# Designing a binder for FliT

A phenylalanine on one helix of FliT, a flagellar protein from Bacillaceae, is the landmark of this site, and both helices of a 63-residue minibinder rest against it.

Target: MNRLLPIYQLTESMKLLLLQDITLNNREEIIRLFHEKMEERGKLLEAMVPPYTEEEDELGRIVVQMNQEIEKKMNRLFMDLKNEMKQVQQQKKSTTSYSNPYKNVQGLDGMFLDQKK

Starting binder: PPEGLSEADRALVRLNFLLPALNKIGPPPPGDPDRPWFGLPADVPVEEILAAAEREIEELERQ

Folding the sequences together gives this model.
Amino acid sequence: MNRLLPIYQLTESMKLLLLQDITLNNREEIIRLFHEKMEERGKLLEAMVPPYTEEEDELGRIVVQMNQEIEKKMNRLFMDLKNEMKQVQQQKKSTTSYSNPYKNVQGLDGMFLDQKK
Amino acid sequence: PPEGLSEADRALVRLNFLLPALNKIGPPPPGDPDRPWFGLPADVPVEEILAAAEREIEELERQ
Repeated sequence: MNRLLPIYQLTESMKLLLLQDITLNNREEIIRLFHEKMEERGKLLEAMVPPYTEEEDELGRIVVQMNQEIEKKMNRLFMDLKNEMKQVQQQKKSTTSYSNPYKNVQGLDGMFLDQKK
Repeated sequence: PPEGLSEADRALVRLNFLLPALNKIGPPPPGDPDRPWFGLPADVPVEEILAAAEREIEELERQ
């Protein structure tokens, strides 16, 4: 009856995947499972058509809250990945004796670290 | 050669870029109760989002 229930259950399982203690040993498996669940949820979302009942709206608002929590967790994993890669490159730059000239020539005017913001 | 990011880490980057677009789904506004709750709006630039994720992957691997 409530068409949001399977979407809610998938979203909850996606959230629970990311709440685990994620280490280098299990990160690959967790991301693979998360991706599979997100694809399955996408198919269910494509089938959702209006109008929606009050019960569906209420459950959907919980899904939106879980999506926000999931987004925060995924962004943290992404930032951790970036830090890992940055640490490796900083060690390499220390052994090369000077800054990357490409970064200074193009990034200052065209990108300014990442644009005009 | 797969010396850069693993396929799982590449998927992590792609997922991180896509998730904000999924937050564009939400309850219908009071003035439009028939708006799709859970479909991506037609104007979500999925290909551009994924292209941005691929550029980030390339940037991370370039280091």

All structures and outcomes here come from comparing computed models, with nothing measured. Each candidate alters the baseline, the best design so far. Substituted residues are the binder's, and the residues they touch are the target's.

1. Glutamate in place of Ala11 and aspartate in place of Leu15 alter the first helix, where Ala11 grazes Ile31 and Leu15 touches Phe34, His35, Met38 and Met74. Is this candidate predicted to be a poorer binder? No, a better one, and it becomes the baseline. Both acids hydrogen-bond to His35, which probably favors polar partners, though neither substitution can be credited alone.

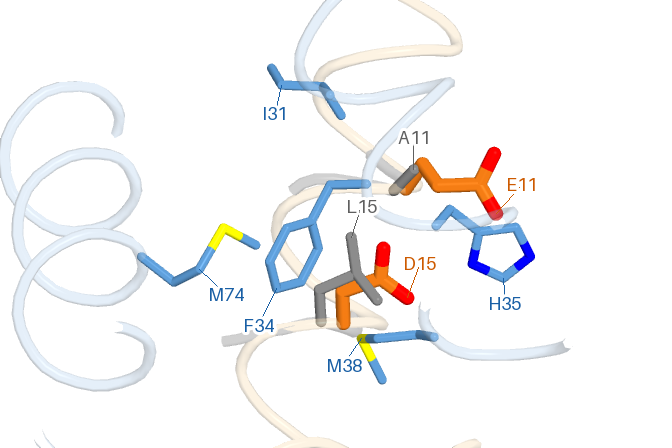
Aspartate in place of Leu15 and glutamate in place of Ala11 near His35 and Met38, with old side chains gray, new ones orange and target residues blue. The close-ups each come from a single predicted structure, whose polar contacts are dashed; the text follows the consensus of the predictions, so the two can differ.

2. Phenylalanine in place of Val13, a first-helix neighbor of Phe78, accompanies leucine in place of Asp15, a partner of His35. Is this a predicted upgrade or downgrade? A large downgrade. The ring adds Leu81 and Lys82 contacts, but leucine cannot hydrogen-bond to His35, and binder Glu56 loses Phe78, perhaps through crowding.

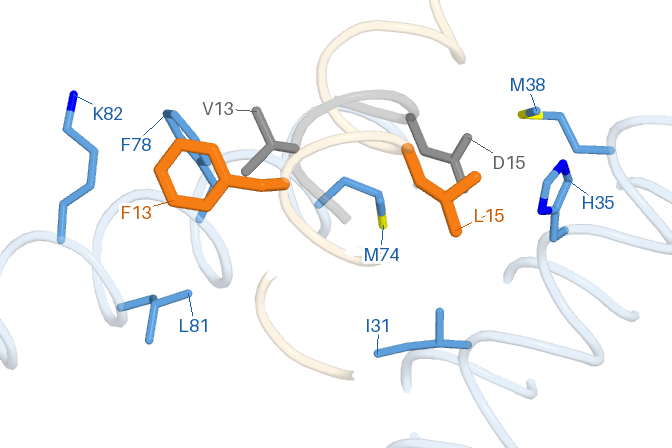
Leucine in place of Asp15 and phenylalanine in place of Val13, near His35 and Phe78.

3. Phenylalanine in place of Val13, beside Phe78, now comes with methionine in place of Phe38, a loop residue touching Leu4, Met48, Tyr52 and Gly60. Would modelled binding strengthen? No, it would weaken greatly. Methionine finds no lasting contact and binder Glu56 again loses Phe78, so both substitutions may contribute.

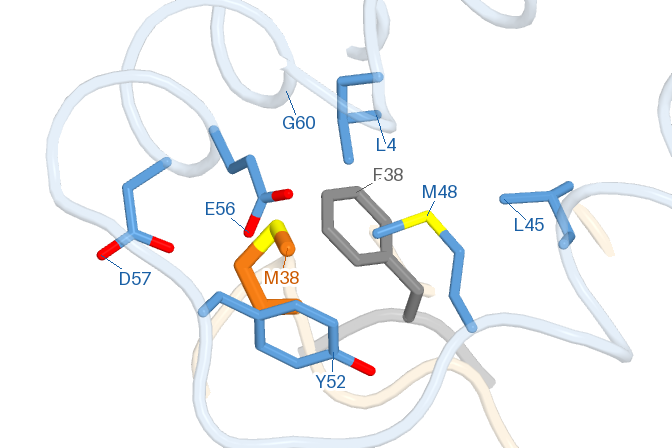
Methionine in place of Phe38, near Leu4, Met48 and Tyr52.

4. Lysine in place of Leu12 changes a contact with Ile31, Met74 and Leu77, while serine in place of Glu56 changes a second-helix contact with Phe78. Does this affect predicted binding? It seems to: binding weakens sharply. The model cannot place the binder reliably, plausibly because lysine brings charge into a hydrophobic patch.

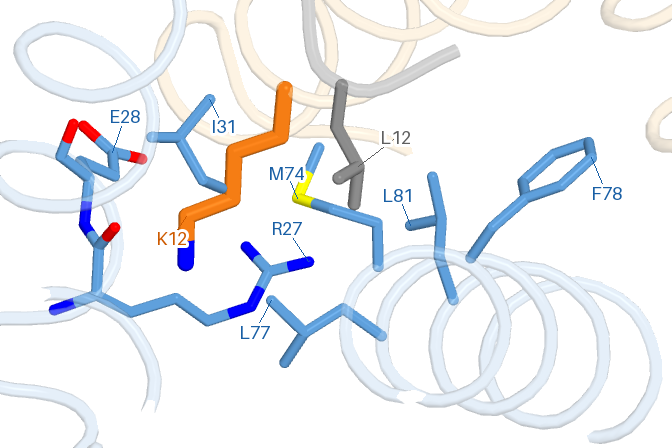
Lysine in place of Leu12, overlaid on the baseline pose near Ile31, Met74 and Leu77.

5. Glutamate in place of Pro20, which grazes Glu71, joins proline in place of Trp37, a loop residue against Tyr52, Gly60 and Arg61. Is the predicted result a poorer binder? No, a better one, and both substitutions enter the baseline. Glu20 still only grazes Glu71, while Pro37 meets Leu4, Tyr52, Glu56 and Asp57. Binder Phe38 shifts to a largely hydrophobic surface, suggesting a better-seated loop, although removing a helix proline could also help.

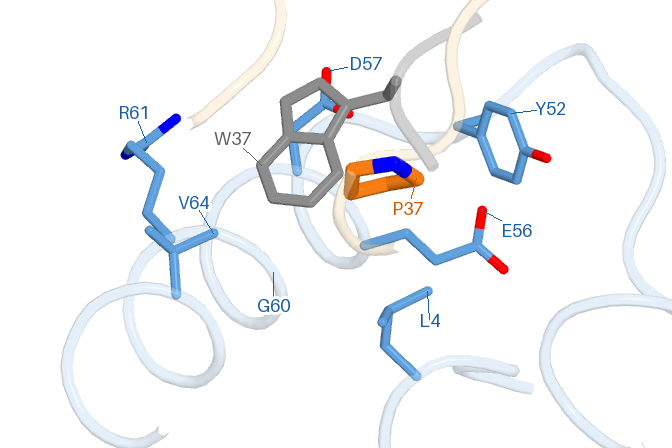
Proline in place of Trp37, near Leu4, Tyr52, Glu56 and Asp57.

6. Tryptophan in place of Asp9, whose contacts include a salt bridge with Arg27, comes with valine in place of Pro27, a loop contact with Val64. Upgrade or downgrade in the model? A steep downgrade. No dependable pose emerges, perhaps because the charge pair is gone or the loop loosens.

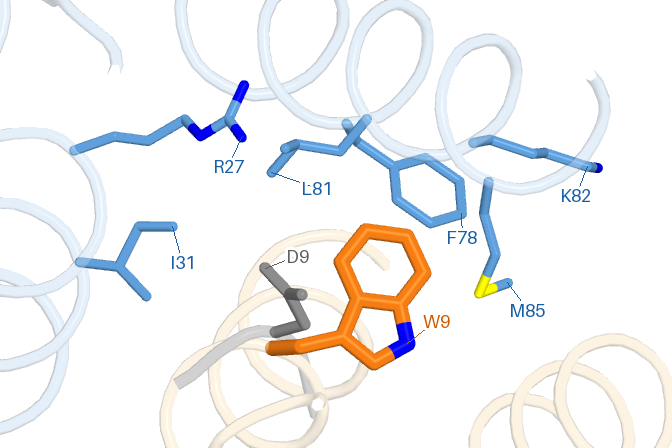
Tryptophan in place of Asp9, near Arg27 and Leu81.

7. Isoleucine in place of Leu12, which touches Ile31, Met74 and Leu77, accompanies valine in place of Phe38, which spans Ile7, Arg41, Leu45, Val63, Val64 and Asn67. Would predicted binding strengthen? No, it would weaken. Isoleucine trades Met74 for Phe78, and valine keeps only Val63 and Val64, probably being too small for this surface.

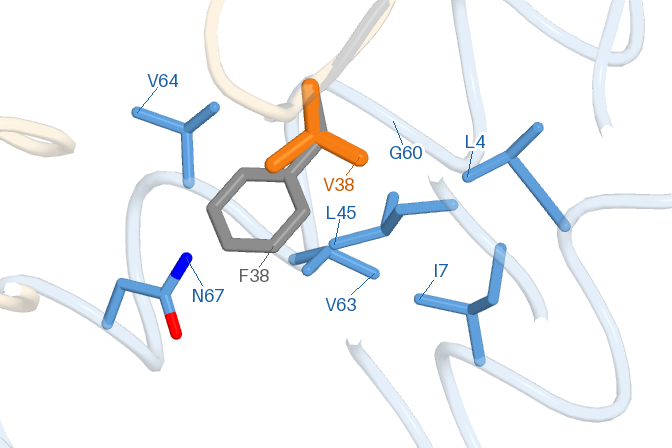
Valine in place of Phe38, near Ile7, Leu45, Val63 and Val64.

8. Leucine in place of Asp15, partner to His35, joins valine in place of Asn16, which hydrogen-bonds to the backbone of Met74 and Asn75. Does modelled binding change? Apparently so: it falls greatly. Both new side chains pack against the target, but that seems poor compensation for the hydrogen bonds they cannot make.

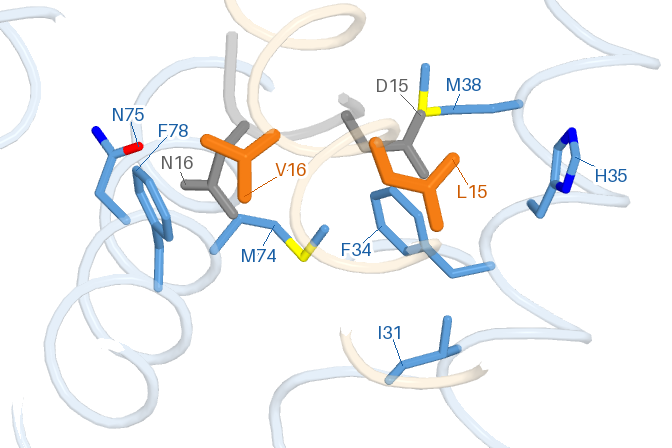
Leucine in place of Asp15 and valine in place of Asn16, near His35, Met74 and Asn75.

9. Arginine in place of Asp15, beside His35, accompanies arginine in place of Leu19, a first-helix residue among Phe34, Met38, Ile70, Glu71 and Met74. Is this predicted to be a poorer binder? Yes, far poorer. Its placement becomes uncertain, likely because long, charged side chains suit this mostly hydrophobic groove badly.

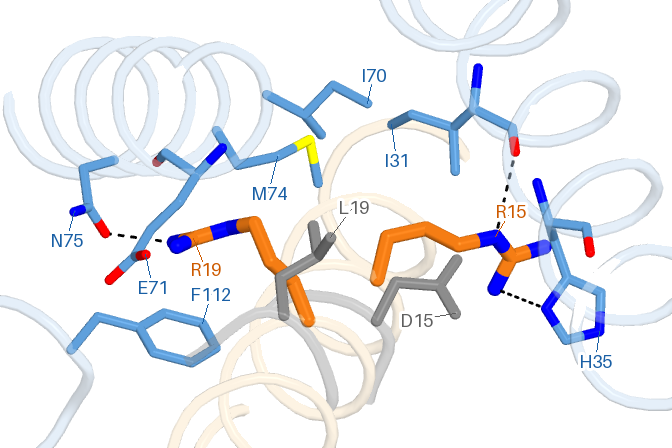
Arginine in place of both Leu19 and Asp15, near His35, Ile70 and Met74.

10. Leucine in place of Asp15, which touches Phe34, His35 and Met38, joins tryptophan in place of Pro37, which touches Leu4, Tyr52, Glu56 and Asp57. Is the computed effect an upgrade or a downgrade? A large downgrade. Leucine keeps only His35, without the hydrogen bond, and tryptophan merely brushes Tyr52, suggesting that both regions fit less well.

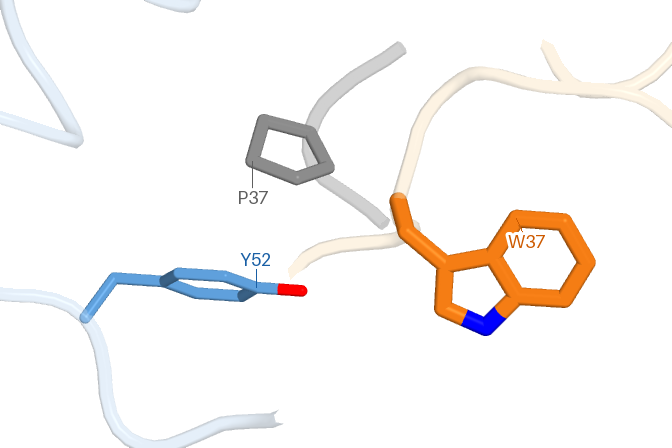
Tryptophan in place of Pro37 near Tyr52, with the old binder overlaid on the new pose.

11. Threonine in place of Ser6, a loop residue hydrogen-bonded to Glu28, comes with leucine in place of Asp15, hydrogen-bonded to His35. Would binding be expected to strengthen? No, it would weaken greatly. The pose changes, leaving threonine without a stable partner and leucine against Glu71, Met74 and Asn75. The lost bonds may have helped align the helix.

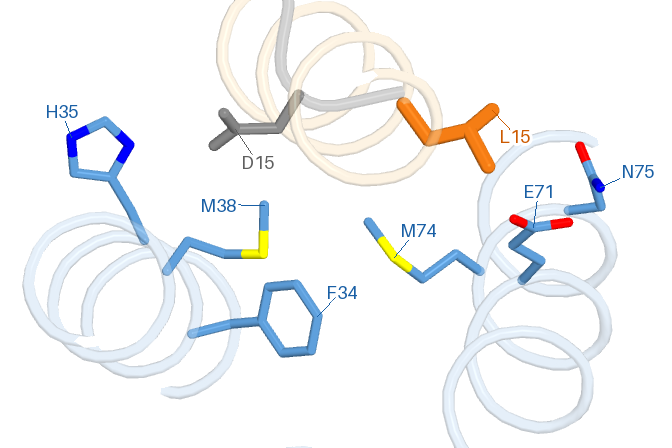
Leucine in place of Asp15, with His35, Glu71, Met74 and Asn75.

12. Glycine in place of Asp15, beside His35, accompanies methionine in place of Leu60, a second-helix contact with Lys82. Is predicted binding affected? It seems so, with a large loss. Methionine adds Leu81, but glycine hardly reaches the target, offers His35 no side chain and may destabilize the helix.

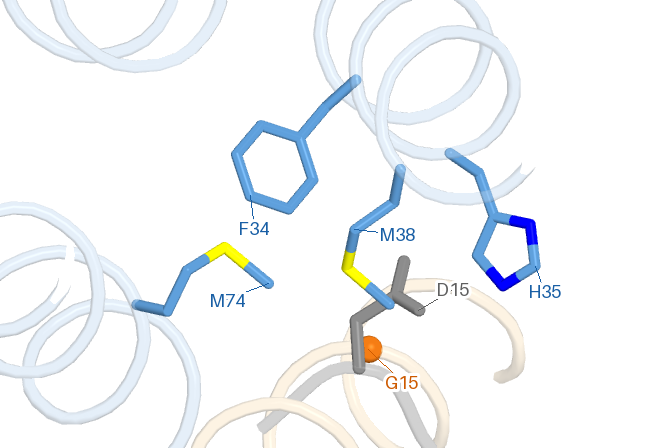
Glycine in place of Asp15, near Phe34, His35 and Met38.

13. Phenylalanine in place of Leu5, a loop contact with Leu81 and Met85, joins lysine in place of Asn16, bonded to the Met74 and Asn75 backbone. Is this a poorer binder in the model? Yes, much poorer. Phenylalanine preserves its contacts, whereas lysine touches only Phe78, making the lost hydrogen bonds the likelier cause.

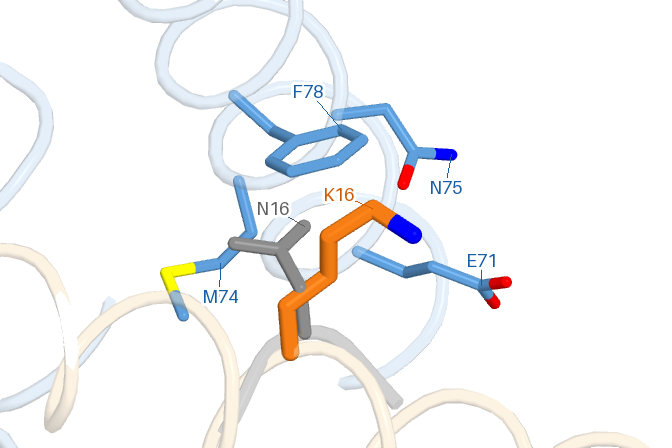
Lysine in place of Asn16, near Met74, Asn75 and Phe78.

14. Methionine in place of Leu12, against Ile31, Met74 and Leu77, accompanies serine in place of Pro37, against Leu4, Tyr52, Glu56 and Asp57. Is an upgrade or a downgrade predicted? A downgrade. Methionine adds Phe78 and Leu81, while serine hydrogen-bonds to Asp57 but loses the other partners. Proline's packing and rigidity may be worth more than these gains.

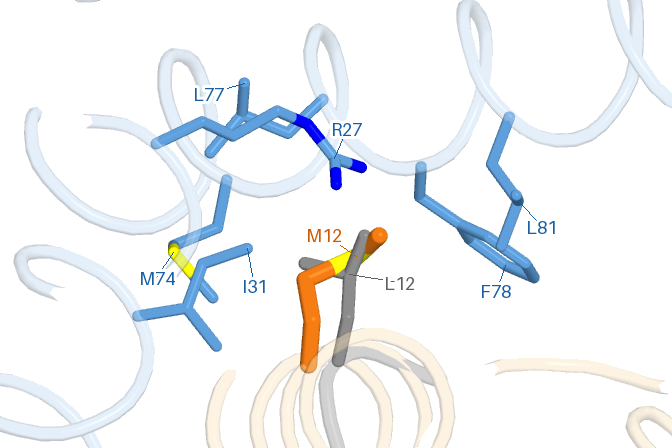
Methionine in place of Leu12, near Ile31, Met74, Leu77 and Phe78.

15. Tryptophan in place of Leu18, which rests on Met38, joins aspartate in place of Leu22, which skims Arg41 and Asn67 from the same helix. Would computed binding strengthen? No, it would weaken. Tryptophan only grazes Met38, and aspartate forms no salt bridge with Arg41. These modest changes do not clearly explain the loss.

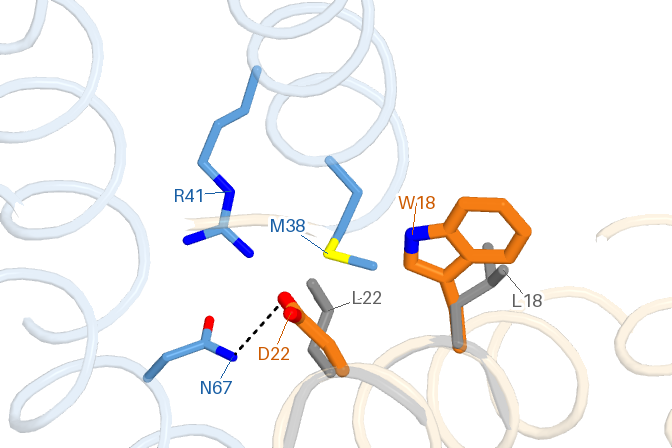
Aspartate in place of Leu22 and tryptophan in place of Leu18, near Met38, Arg41 and Asn67.

16. Aspartate in place of Asn16, bonded to the Met74 and Asn75 backbone, accompanies phenylalanine in place of Leu19, in the groove between Phe34 and Ile70. Does the prediction change? It appears to: binding weakens greatly. The ring reaches Met14, Arg41 and Asn67, but aspartate loses the hydrogen bonds and binder Leu12 loses Met74. The added bulk may displace the helix.

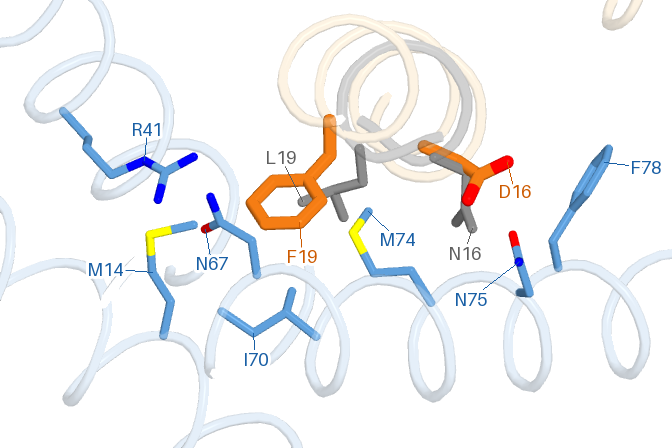
Phenylalanine in place of Leu19 and aspartate in place of Asn16, near Met14, Ile70, Met74 and Asn75.

17. Aspartate in place of Asn16, with its bonds to Met74 and Asn75, joins tyrosine in place of Gly39, a loop residue skimming Leu45. Is a poorer binder predicted? Yes, a poorer one. Tyrosine hydrogen-bonds to Asn67, but aspartate keeps only the Asn75 backbone bond and lies near Glu71. Charge repulsion and the missing amide donor are plausible causes.

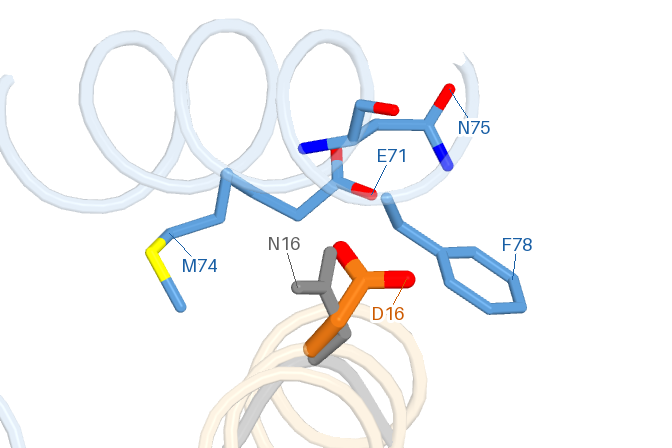
Aspartate in place of Asn16, near Glu71, Met74 and Asn75.

The best design is candidate 5, which carries Glu11, Asp15, Glu20 and Pro37. It has a confidently modelled interface and is predicted to bind far better than the starting binder.

Final binder: PPEGLSEADRELVRDNFLLEALNKIGPPPPGDPDRPPFGLPADVPVEEILAAAEREIEELERQ

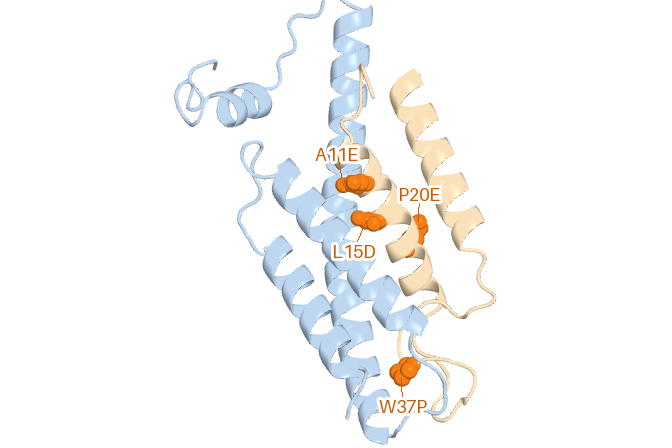
The final complex, with the target pale blue, the binder pale orange and substituted side chains as orange spheres.

The predictions favor a first helix that combines hydrophobic packing with well-placed polar groups, though paired substitutions leave individual contributions uncertain. Binder Leu12 and Leu19 suit the hydrophobic surface around target Ile31, Phe34 and Met74, and a small Val13 suits Phe78. Among the polar binder residues, Asp9 pairs with target Arg27, Glu11 and Asp15 face His35, and the Asn16 amide bonds to the backbone of Met74 and Asn75. In the binder's loop, the models favor compact Pro37 beside target Tyr52 and aromatic Phe38 across Ile7, Leu45 and Val64. They argue against positive charge at binder positions 12, 15, 16 and 19, extra bulk at 13 and 19, and giving up the hydrogen bonds at 15 and 16 for more hydrophobic contact.